# Redesigning a minibinder against pectate lyase, mutation by mutation

The target is pectate lyase from Streptomyces, and the sequence shown may be one domain of it.

Target sequence: MIGGGAQNASDKVFQFNGAGKLTITGFHVEDFGKLARSCGNCKTRVRRTIVLSDLDATAPGKTLVGIDSNFGDTATLSRIRVTGDTRKKLTTCVRFKSNSSGKEPAELGTAADGTFCRFTSSDITYK

Starting minibinder, 81 residues: MSEDKIREYSVNKDGSVRVRARENEDGSIDIDVTNRSKKPVTIQLNDGSYSFTLDSDSAVNVIIPPAFPKDGKTIKIVIPQ

Predicted structure:
Amino acid sequence: MIGGGAQNASDKVFQFNGAGKLTITGFHVEDFGKLARSCGNCKTRVRRTIVLSDLDATAPGKTLVGIDSNFGDTATLSRIRVTGDTRKKLTTCVRFKSNSSGKEPAELGTAADGTFCRFTSSDITYK
Amino acid sequence: MSEDKIREYSVNKDGSVRVRARENEDGSIDIDVTNRSKKPVTIQLNDGSYSFTLDSDSAVNVIIPPAFPKDGKTIKIVIPQ
């Protein structure tokens, strides 16, 4: 990770632990782990919706959004501009199988499936 | 470390939307927002260049990296009435 120092404080920009919907617009992020995570260690099973729109993301970065699809979470992305990710290492959306045990959630997949990870190639511009 | 830079705001009349912010050692701003009102709340940072909307009965933690905002560490938080 270029820039160093960004461990727990920059490992996630938005930690969405509440219920309902979180909409993020106009953000600039660089040298990041995850821009948004719907839940990393939540004990209450609730459905969460994340909307990302009109965002600039500059590599290096791991993930734009992570959601607990086993709880019915969804992420919708539009007007996302990615700079410097020439080898396409930035993961746009990760579906997790979350649990209430405190263990690391299992990754289920990263594809734009239209159900949980909602976007198409036209929603993301690479520079 | 117990840091005295933690700030807590009630950003509407009945205190149902609360914001707590502190600056981390690396210059990032750690913001906790809790919306216990019956309506979504939009939090605008700086001059409205950055915003997010948090649903009713919900909460989010936000870490603003030092590269945001561009004018240093000034965070202006605006809640629509």
């Amino acid at each position: 990770m270029i820039g160093g120092g960004a461990q727990n404080a920059s490992d996630k920009v938005f930690q969405f632990n509440g219920a309902g919907k979180l909409t993020i617009t106009g953000f600039h992020v660089e040298d990041f782990g995850k821009l948004a995570r719907s839940c990393g260690n939540c004990k209450t099973r609730v459905r969460r919706t994340i909307v990302l729109s009109d965002l600039d993301a500059t590599a290096p970065g791991k993930t734009l959004v992570g959601i607990d699809s086993n709880f019915g979470d969804t992420a919708t992305l539009s007007r996302i501009r990615v700079t410097g990710d020439t080898r396409k290492k930035l993961t746009t959306c990760v579906r997790f199988k979350s649990n209430s045990s405190g263990k690391e959630p299992a990754e289920l997949g990263t594809a734009a499936d239209g159900t949980f990870c909602r976007f198409t190639s036209s929603d993301i511009t690479y520079k | 470390m117990s840091e005295d830079k933690i700030r807590e705001y009630s950003v509407n009349k009945d205190g149902s939307v609360r914001v707590r912010a502190r600056e981390n050692e690396d210059g990032s701003i750690d913001i906790d927002v809790t919306n216990r009102s019956k309506k979504p709340v939009t939090i605008q940072l700086n001059d409205g260049s950055y915003s997010f909307t948090l649903d009713s009965d919900s909460a989010v933690n936000v870490i603003i990296p030092p590269a945001f905002p561009k004018d240093g560490k000034t965070i202006k938080i605006v809640i629509p009435q």

Every structure and every outcome described here is computed from predicted models, and nothing was measured in a laboratory.

1. The starting design is the first running best, and each mutant is compared with whichever design holds that place. This one carries two mutations: glutamine in place of Phe52 and tyrosine in place of Ile63. Phe52, on the binder's strand 5, packs against the target's Phe14, Leu22 and Ile24. Ile63, on strand 6, touches the target's Ala9 and pairs backbone to backbone with its Val13. The modelled interface deteriorates badly, and the starting design remains the running best. The model no longer places the mutant with confidence, so no new contacts can be read. A likely reason is that polar glutamine is a poor match for the greasy patch that Phe52 covers, though the tyrosine may contribute.

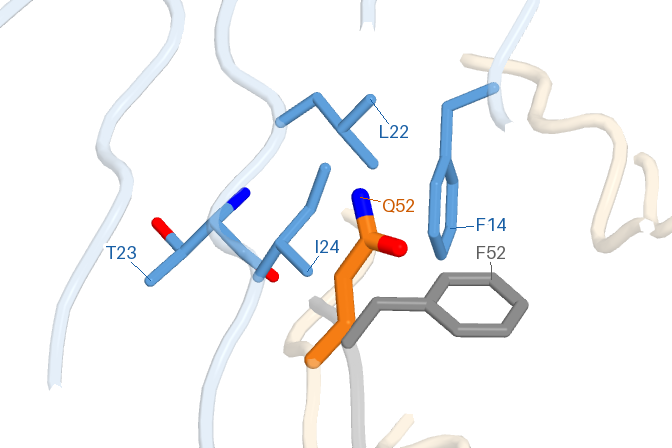
Glutamine in place of the binder's Phe52, laid onto the earlier design's pose near the target's Phe14, Leu22, Thr23 and Ile24, with the old side chain in gray, the new one in orange and the target's residues in blue. The close-ups each come from a single predicted structure, whose polar contacts are dashed; the discussion ignores those that don't recur across predictions.

2. The next mutant has threonine in place of Ser28 and tyrosine in place of Phe68. Ser28, on strand 3, only grazes the target's Ala9. Phe68, in a loop near the binder's C-terminal end, rests on the target's His28 and Val29. The calculation sees practically no difference, and the running best is kept. Neither new side chain holds a lasting contact with the target. Losing the Phe68 contacts at so little predicted cost suggests that they contribute little in this design.

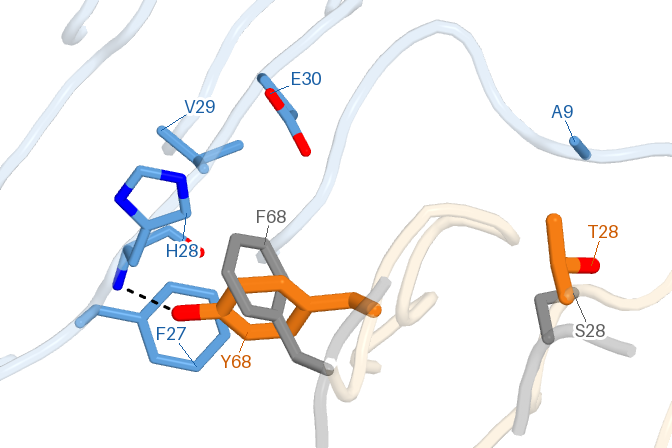
Tyrosine in place of the binder's Phe68 and threonine in place of Ser28, with the target's Ala9, Phe27, His28, Val29 and Glu30.

3. Three mutations come together here: tyrosine in place of Phe52, methionine in place of Ile63 and lysine in place of Phe68. In the running best, Phe52 covers the target's Phe14, Leu22 and Ile24, Ile63 touches Ala9 and pairs with Val13, and Phe68 lies on His28 and Val29. The combination is strongly disfavored by the calculation, so the running best stays. There is no reliable placement to inspect. Tyrosine adds a polar hydroxyl where Phe52 meets nonpolar side chains, which may hurt, but the three changes cannot be separated.

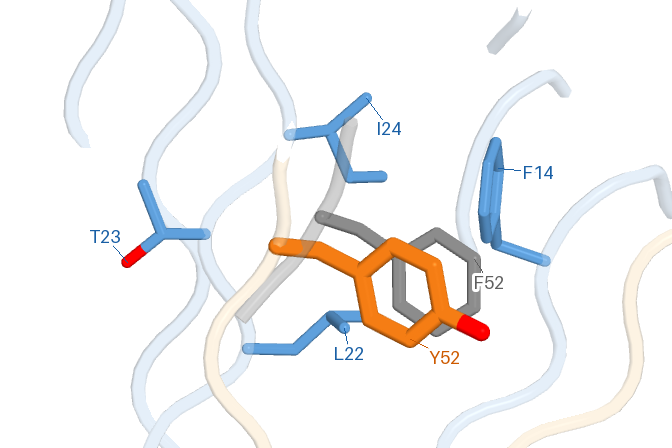
Tyrosine in place of the binder's Phe52, beside the target's Phe14, Leu22, Thr23 and Ile24.

4. This mutant has isoleucine in place of Leu54 and asparagine in place of Phe68. Leu54, on strand 5, packs against the target's Phe16, while Phe68 sits over His28 and Val29. The modelled interaction gets much weaker, and the running best is unchanged. The predicted placement is too uncertain to show what either new residue does. Isoleucine is as greasy as leucine but branches differently, so shape may matter against Phe16; the asparagine, which gives up a large aromatic surface, is an equally open suspect.

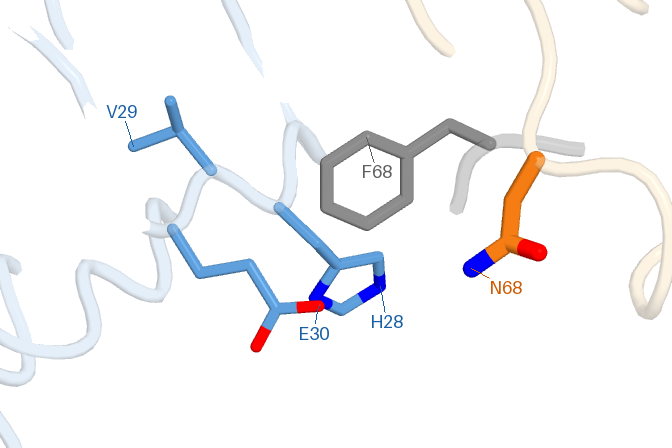
Asparagine in place of the binder's Phe68, near the target's His28, Val29 and Glu30.

5. Here asparagine stands in place of Asp55 and methionine in place of Phe68. Asp55, in the loop after strand 5, packs on the target's Gly20 and Lys21. It also holds Lys21 twice, through a backbone-to-backbone hydrogen bond and through one from its side chain to the lysine's backbone. Phe68 again touches His28 and Val29. Together the mutations are computed to be highly unfavorable, and the running best stands. The mutant has no dependable pose. Asparagine is close to aspartate in size but lacks its negative charge, which probably suits a site beside a positively charged lysine.

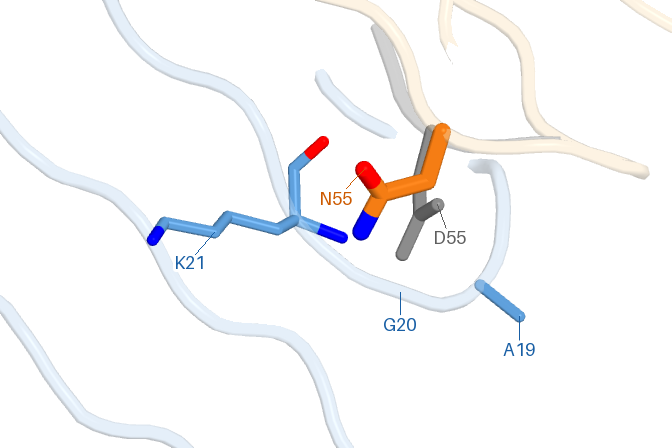
Asparagine in place of the binder's Asp55, laid onto the earlier design's pose by the target's Ala19, Gly20 and Lys21.

6. Two strand 6 residues change: proline in place of Asn61 and valine in place of Ile63. Asn61 forms a backbone-to-backbone hydrogen bond with the target's Gln15, and Ile63 forms one with Val13 while touching Ala9. The modelled interface deteriorates severely, so the running best is retained. No trustworthy contacts remain to compare. Proline's backbone nitrogen carries no hydrogen and its ring is rigid, so it likely disturbs the strand pairing here; what the valine does on its own is not shown.

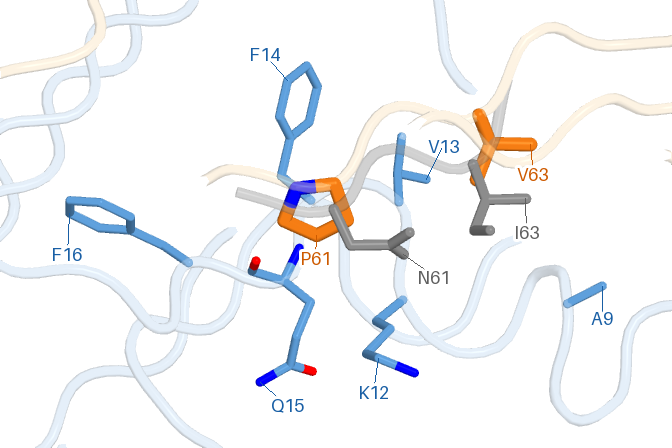
Proline in place of the binder's Asn61 and valine in place of Ile63, laid onto the earlier design's pose with the target's Ala9, Lys12, Val13, Phe14, Gln15 and Phe16.

7. This mutant has glutamate in place of Ala59 and phenylalanine in place of Ile64, both on strand 6. Ala59 pairs through its backbone with the target's Gly18, and Ile64 packs on the target's Phe27. The pair is favored by the calculation, a plain improvement, and this mutant becomes the running best. Glu59 keeps the backbone hydrogen bond with Gly18, and Phe64 still packs on Phe27. The contacts therefore look nearly the same and don't fully explain the gain. A larger, aromatic side chain against Phe27 may help, but the glutamate could matter as much.

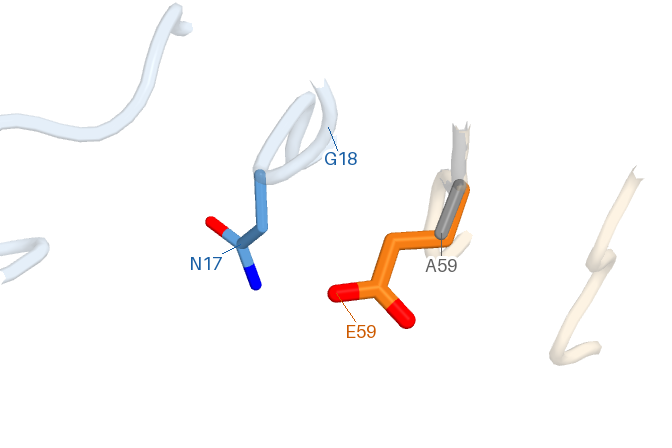
Glutamate in place of the binder's Ala59, beside the target's Asn17 and Gly18.

8. The new running best now receives tyrosine in place of Ser51, glutamine in place of Ser58 and tryptophan in place of Glu59. Ser51 pairs backbone to backbone with the target's Thr25, Ser58 uses its side chain to hydrogen-bond the backbone of Ala19, and Glu59 pairs through its backbone with Gly18. The change is expected to hurt a great deal, and the running best holds its place. The model finds no settled arrangement for this mutant. All three replacements are bulkier than what they replace, and crowding is a plausible cause, though no single one can be blamed.

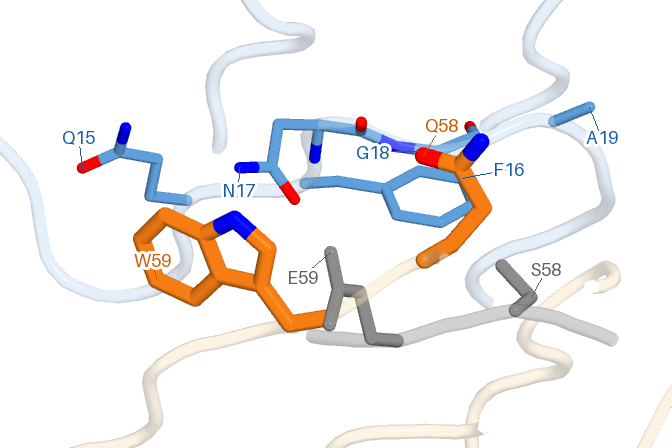
Tryptophan in place of the binder's Glu59 and glutamine in place of Ser58, with the target's Gln15, Phe16, Asn17, Gly18 and Ala19.

9. Tyrosine in place of Phe52 returns, this time with methionine in place of Leu54. In the running best, Phe52 packs on the target's Phe14, Leu22, Ile24 and Phe27, and Leu54 packs on Phe16. The modelled interaction again gets far weaker, leaving the running best as it was. Any new contacts are too uncertain to describe. The added hydroxyl at position 52 may again sit badly among nonpolar neighbors, but flexible methionine at 54 could also be at fault.

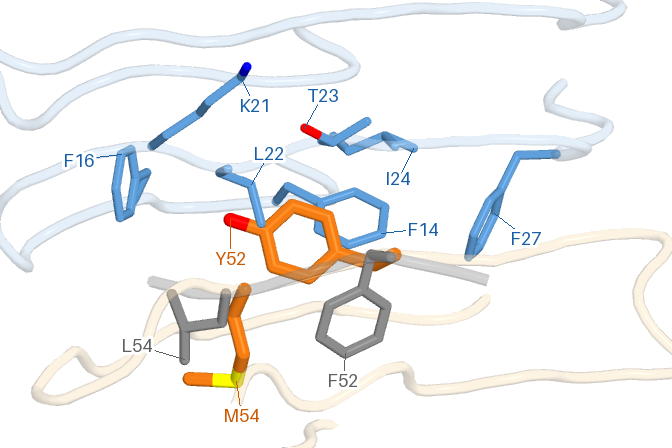
Tyrosine in place of the binder's Phe52 and methionine in place of Leu54, laid onto the earlier design's pose among the target's Phe14, Phe16, Lys21, Leu22, Thr23, Ile24 and Phe27.

10. This mutant has phenylalanine in place of Tyr50 and lysine in place of Glu59. Tyr50, in the loop before strand 5, packs on the target's Gly26, Phe27 and His28. Glu59 pairs through its backbone with Gly18. The calculation rates the mutant far below the running best, which is kept. With no firm placement, the contacts don't explain the loss. Phenylalanine is a mild change from tyrosine, whereas lysine reverses the charge at position 59, so the lysine is perhaps the stronger suspect.

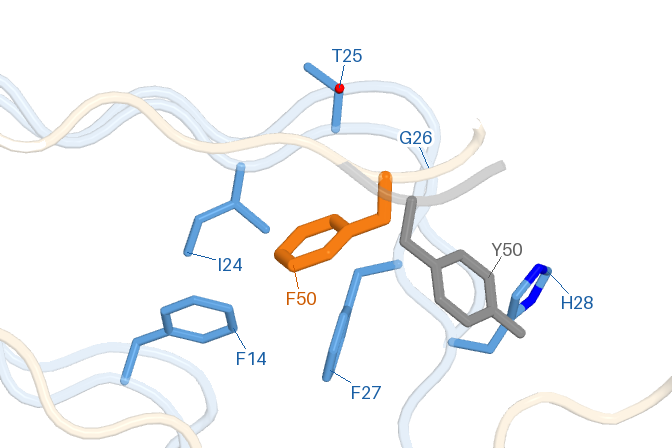
Phenylalanine in place of the binder's Tyr50, near the target's Phe14, Ile24, Thr25, Gly26, Phe27 and His28.

11. Leucine goes in place of both Glu59 and Val60, and tyrosine in place of Phe68. Glu59 pairs with the target's Gly18 through its backbone, Val60 packs on Phe16 and Leu22, and Phe68 now makes only slight contact with His28. The set is computed to be very unfavorable, and the running best survives. The mutant's position on the target is unresolved. Tyrosine at 68 made little difference in the second mutant, so the leucines draw more suspicion; the extra bulk at position 60 may not fit, but that is untested alone.

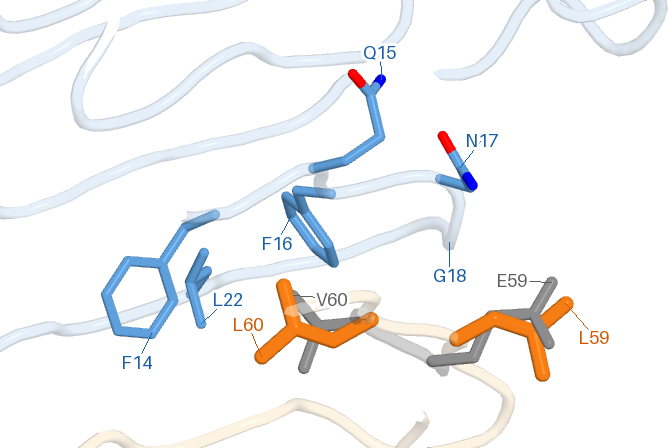
Leucine in place of the binder's Val60 and of Glu59, with the target's Phe14, Gln15, Phe16, Asn17, Gly18 and Leu22.

12. Here leucine replaces both Phe52 and Lys70. Phe52 covers the target's Phe14, Leu22, Ile24 and Phe27. Lys70, in the loop near the C-terminal end, packs on the target's Glu30 and forms a salt bridge with it. The modelled interface deteriorates sharply, so the running best does not change. No convincing pose is left to examine. Leucine at 70 cannot keep the salt bridge, while leucine at 52 is nonpolar but smaller than phenylalanine and not aromatic. Either loss could account for the result.

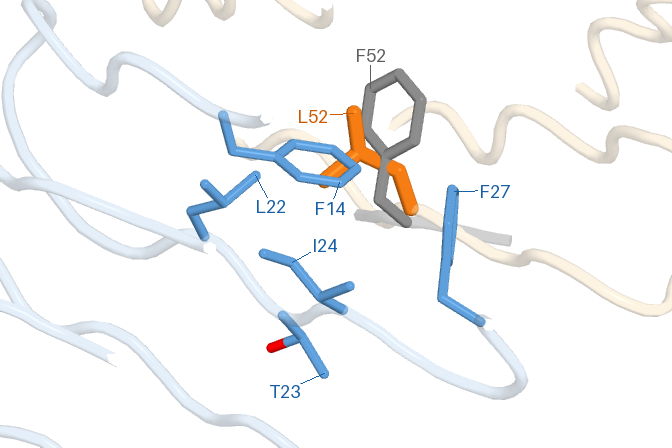
Leucine in place of the binder's Phe52, laid onto the earlier design's pose by the target's Phe14, Leu22, Thr23, Ile24 and Phe27.

13. This mutant has proline in place of Ser58 and tyrosine in place of Phe64, both on strand 6. Ser58 hydrogen-bonds the backbone of the target's Ala19 with its side chain, and Phe64 packs on Phe27. The calculation disfavors the pair heavily, and the running best goes forward. The model gives no secure contacts for either replacement. Proline has no hydroxyl with which to replace serine's hydrogen bond, a likely part of the loss, but the tyrosine changed alongside it.

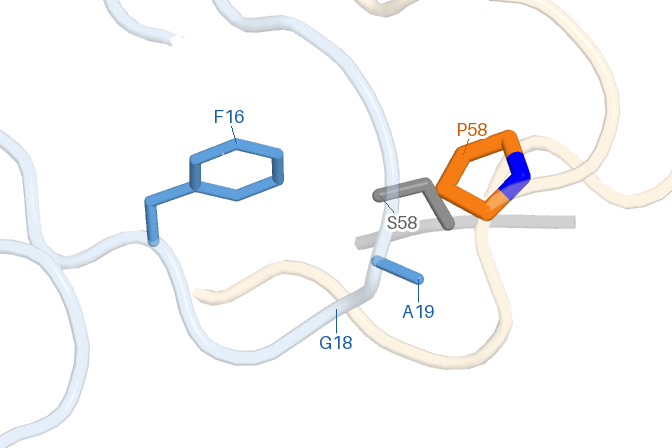
Proline in place of the binder's Ser58, beside the target's Phe16, Gly18 and Ala19.

14. Three aromatic positions change: histidine in place of Tyr50, tyrosine in place of Phe64 and tyrosine in place of Phe68. Tyr50 packs on the target's Gly26, Phe27 and His28, Phe64 on Phe27, and Phe68 lightly meets His28. The modelled interaction is essentially unchanged, and the running best is kept. His50 still packs on Phe27, as does Tyr64, while Tyr68 packs on His28. All three replacements are aromatic too, which may be why this edge of the interface tolerates them.

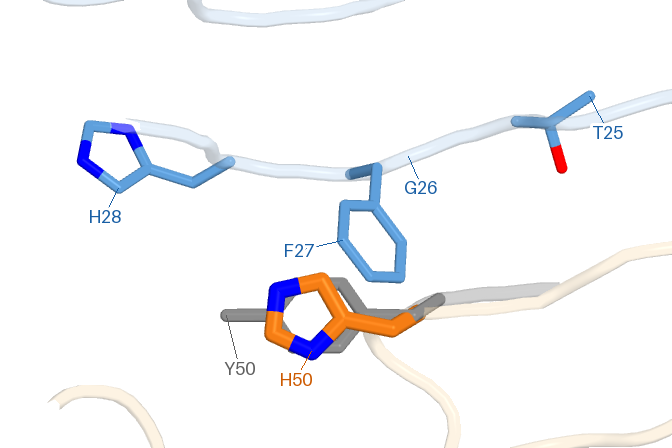
Histidine in place of the binder's Tyr50, near the target's Thr25, Gly26, Phe27 and His28.

15. Proline in place of Thr53, glycine in place of Asp55 and glutamine in place of Glu59 make up this mutant. Thr53 pairs backbone to backbone with the target's Thr23. Asp55 packs on Gly20 and Lys21 and hydrogen-bonds Lys21 through both backbone and side chain, and Glu59 pairs with Gly18. The mutations are expected to hurt badly together, so the running best persists. The predicted placement is not dependable. Glycine has no side chain to replace aspartate's hydrogen bond, and proline may upset the pairing at 53; their shares are unknown.

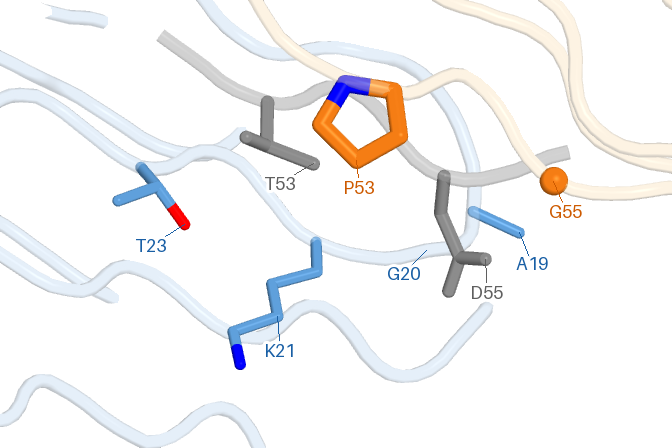
Glycine in place of the binder's Asp55 and proline in place of Thr53, with the target's Ala19, Gly20, Lys21 and Thr23.

16. Now glutamate replaces both Tyr50 and Asp55, and glutamine again replaces Glu59. Tyr50 packs on the target's Gly26, Phe27 and His28, Asp55 packs on Gly20 and Lys21 with its two hydrogen bonds to Lys21, and Glu59 pairs with Gly18. The calculation puts this mutant level with the running best, which is not replaced. Glu50 keeps contact with Phe27 only. Glu55 still packs on Gly20 and Lys21 and keeps the backbone hydrogen bond, but not the one from the side chain. Gln59 still pairs with Gly18. Keeping a negative charge beside Lys21 may offset the lost hydrogen bond.

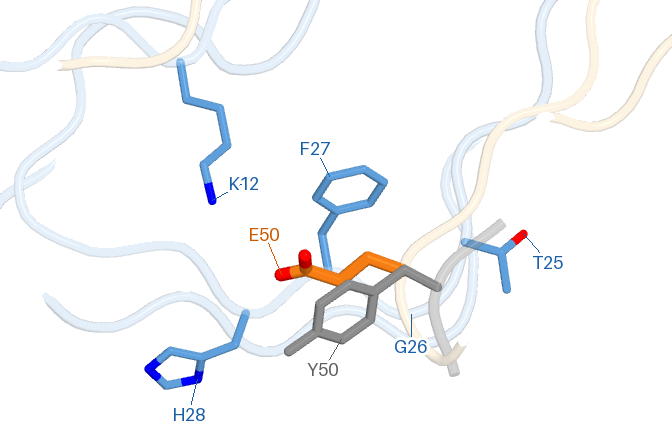
Glutamate in place of the binder's Tyr50, by the target's Lys12, Thr25, Gly26, Phe27 and His28.

17. This mutant has glutamine in place of Met1, phenylalanine in place of Leu45 and phenylalanine in place of Ile63. Met1 has no lasting contact with the target, Leu45 packs from a loop onto Phe27, and Ile63 pairs through its backbone with Val13. The modelled interface improves by a large margin, and this mutant becomes the running best. Phe63 keeps the pairing and now packs on Ala9 and Ser10. Phe45 still packs on Phe27, where the unchanged Phe68 also gains contact, and Gln1 stays clear of the target. The larger nonpolar surface at 63 is a likely contributor, though the three mutations were not tested apart.

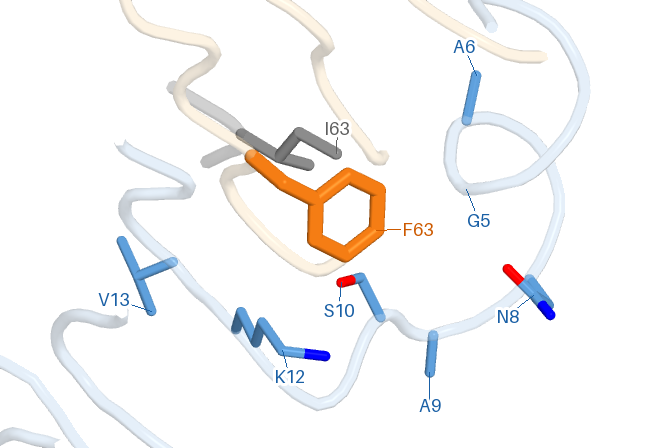
Phenylalanine in place of the binder's Ile63, with the target's Gly5, Ala6, Asn8, Ala9, Ser10, Lys12 and Val13.

The seventeenth mutant is the best design overall, and it is predicted to be far better than the starting one. It carries glutamine at 1, phenylalanine at 45, glutamate at 59 and phenylalanine at both 63 and 64.

Best design: QSEDKIREYSVNKDGSVRVRARENEDGSIDIDVTNRSKKPVTIQFNDGSYSFTLDSDSEVNVFFPPAFPKDGKTIKIVIPQ

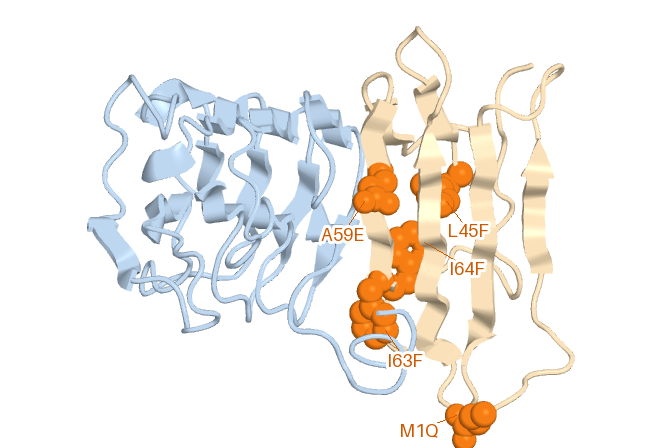
The whole complex, with the target in pale blue, the binder in pale orange and the side chains that differ from the starting design as orange spheres.

What this target wants from a binder, as far as the predictions show, is a pair of well-kept strands with nonpolar side chains at particular points. Backbone hydrogen bonds run along both strands: Ser51 and Thr53 pair with the target's Thr25 and Thr23, and Glu59, Asn61 and Phe63 with its Gly18, Gln15 and Val13. Proline at 53, 58 or 61 appeared only in mutants that fell far behind. Each had other changes, but the predictions favor keeping proline out of these strands.

Between those pairings, the predictions favor phenylalanine at 52, against the target's Phe14, Leu22 and Ile24. Glutamine, leucine and tyrosine all appeared there in failing mutants, always with company. Leucine at 54 and valine at 60, which meet Phe16, also look worth keeping, with the same doubt. Phenylalanine at 63 belongs to the largest predicted gain; valine, methionine and tyrosine there were tried only beside other doubtful changes.

Around the target's Phe27, the predictions favor a cluster of aromatic side chains at 45, 50, 64 and 68. There is some freedom here: tyrosine is tolerated at 64 and 68 in some combinations, and histidine or even glutamate at 50.

Beside the target's Lys21, position 55 seems to need an acid. Aspartate is the safest choice, glutamate passes in one combination, and the mutants with asparagine or glycine did badly. Serine at 58 is best left to hold the backbone of Ala19. At 59, glutamate sits in the best design and glutamine is tolerated in one mutant, while lysine, leucine and tryptophan appear only in poor ones. Because most mutations traveled in groups, these are preferences to test one at a time.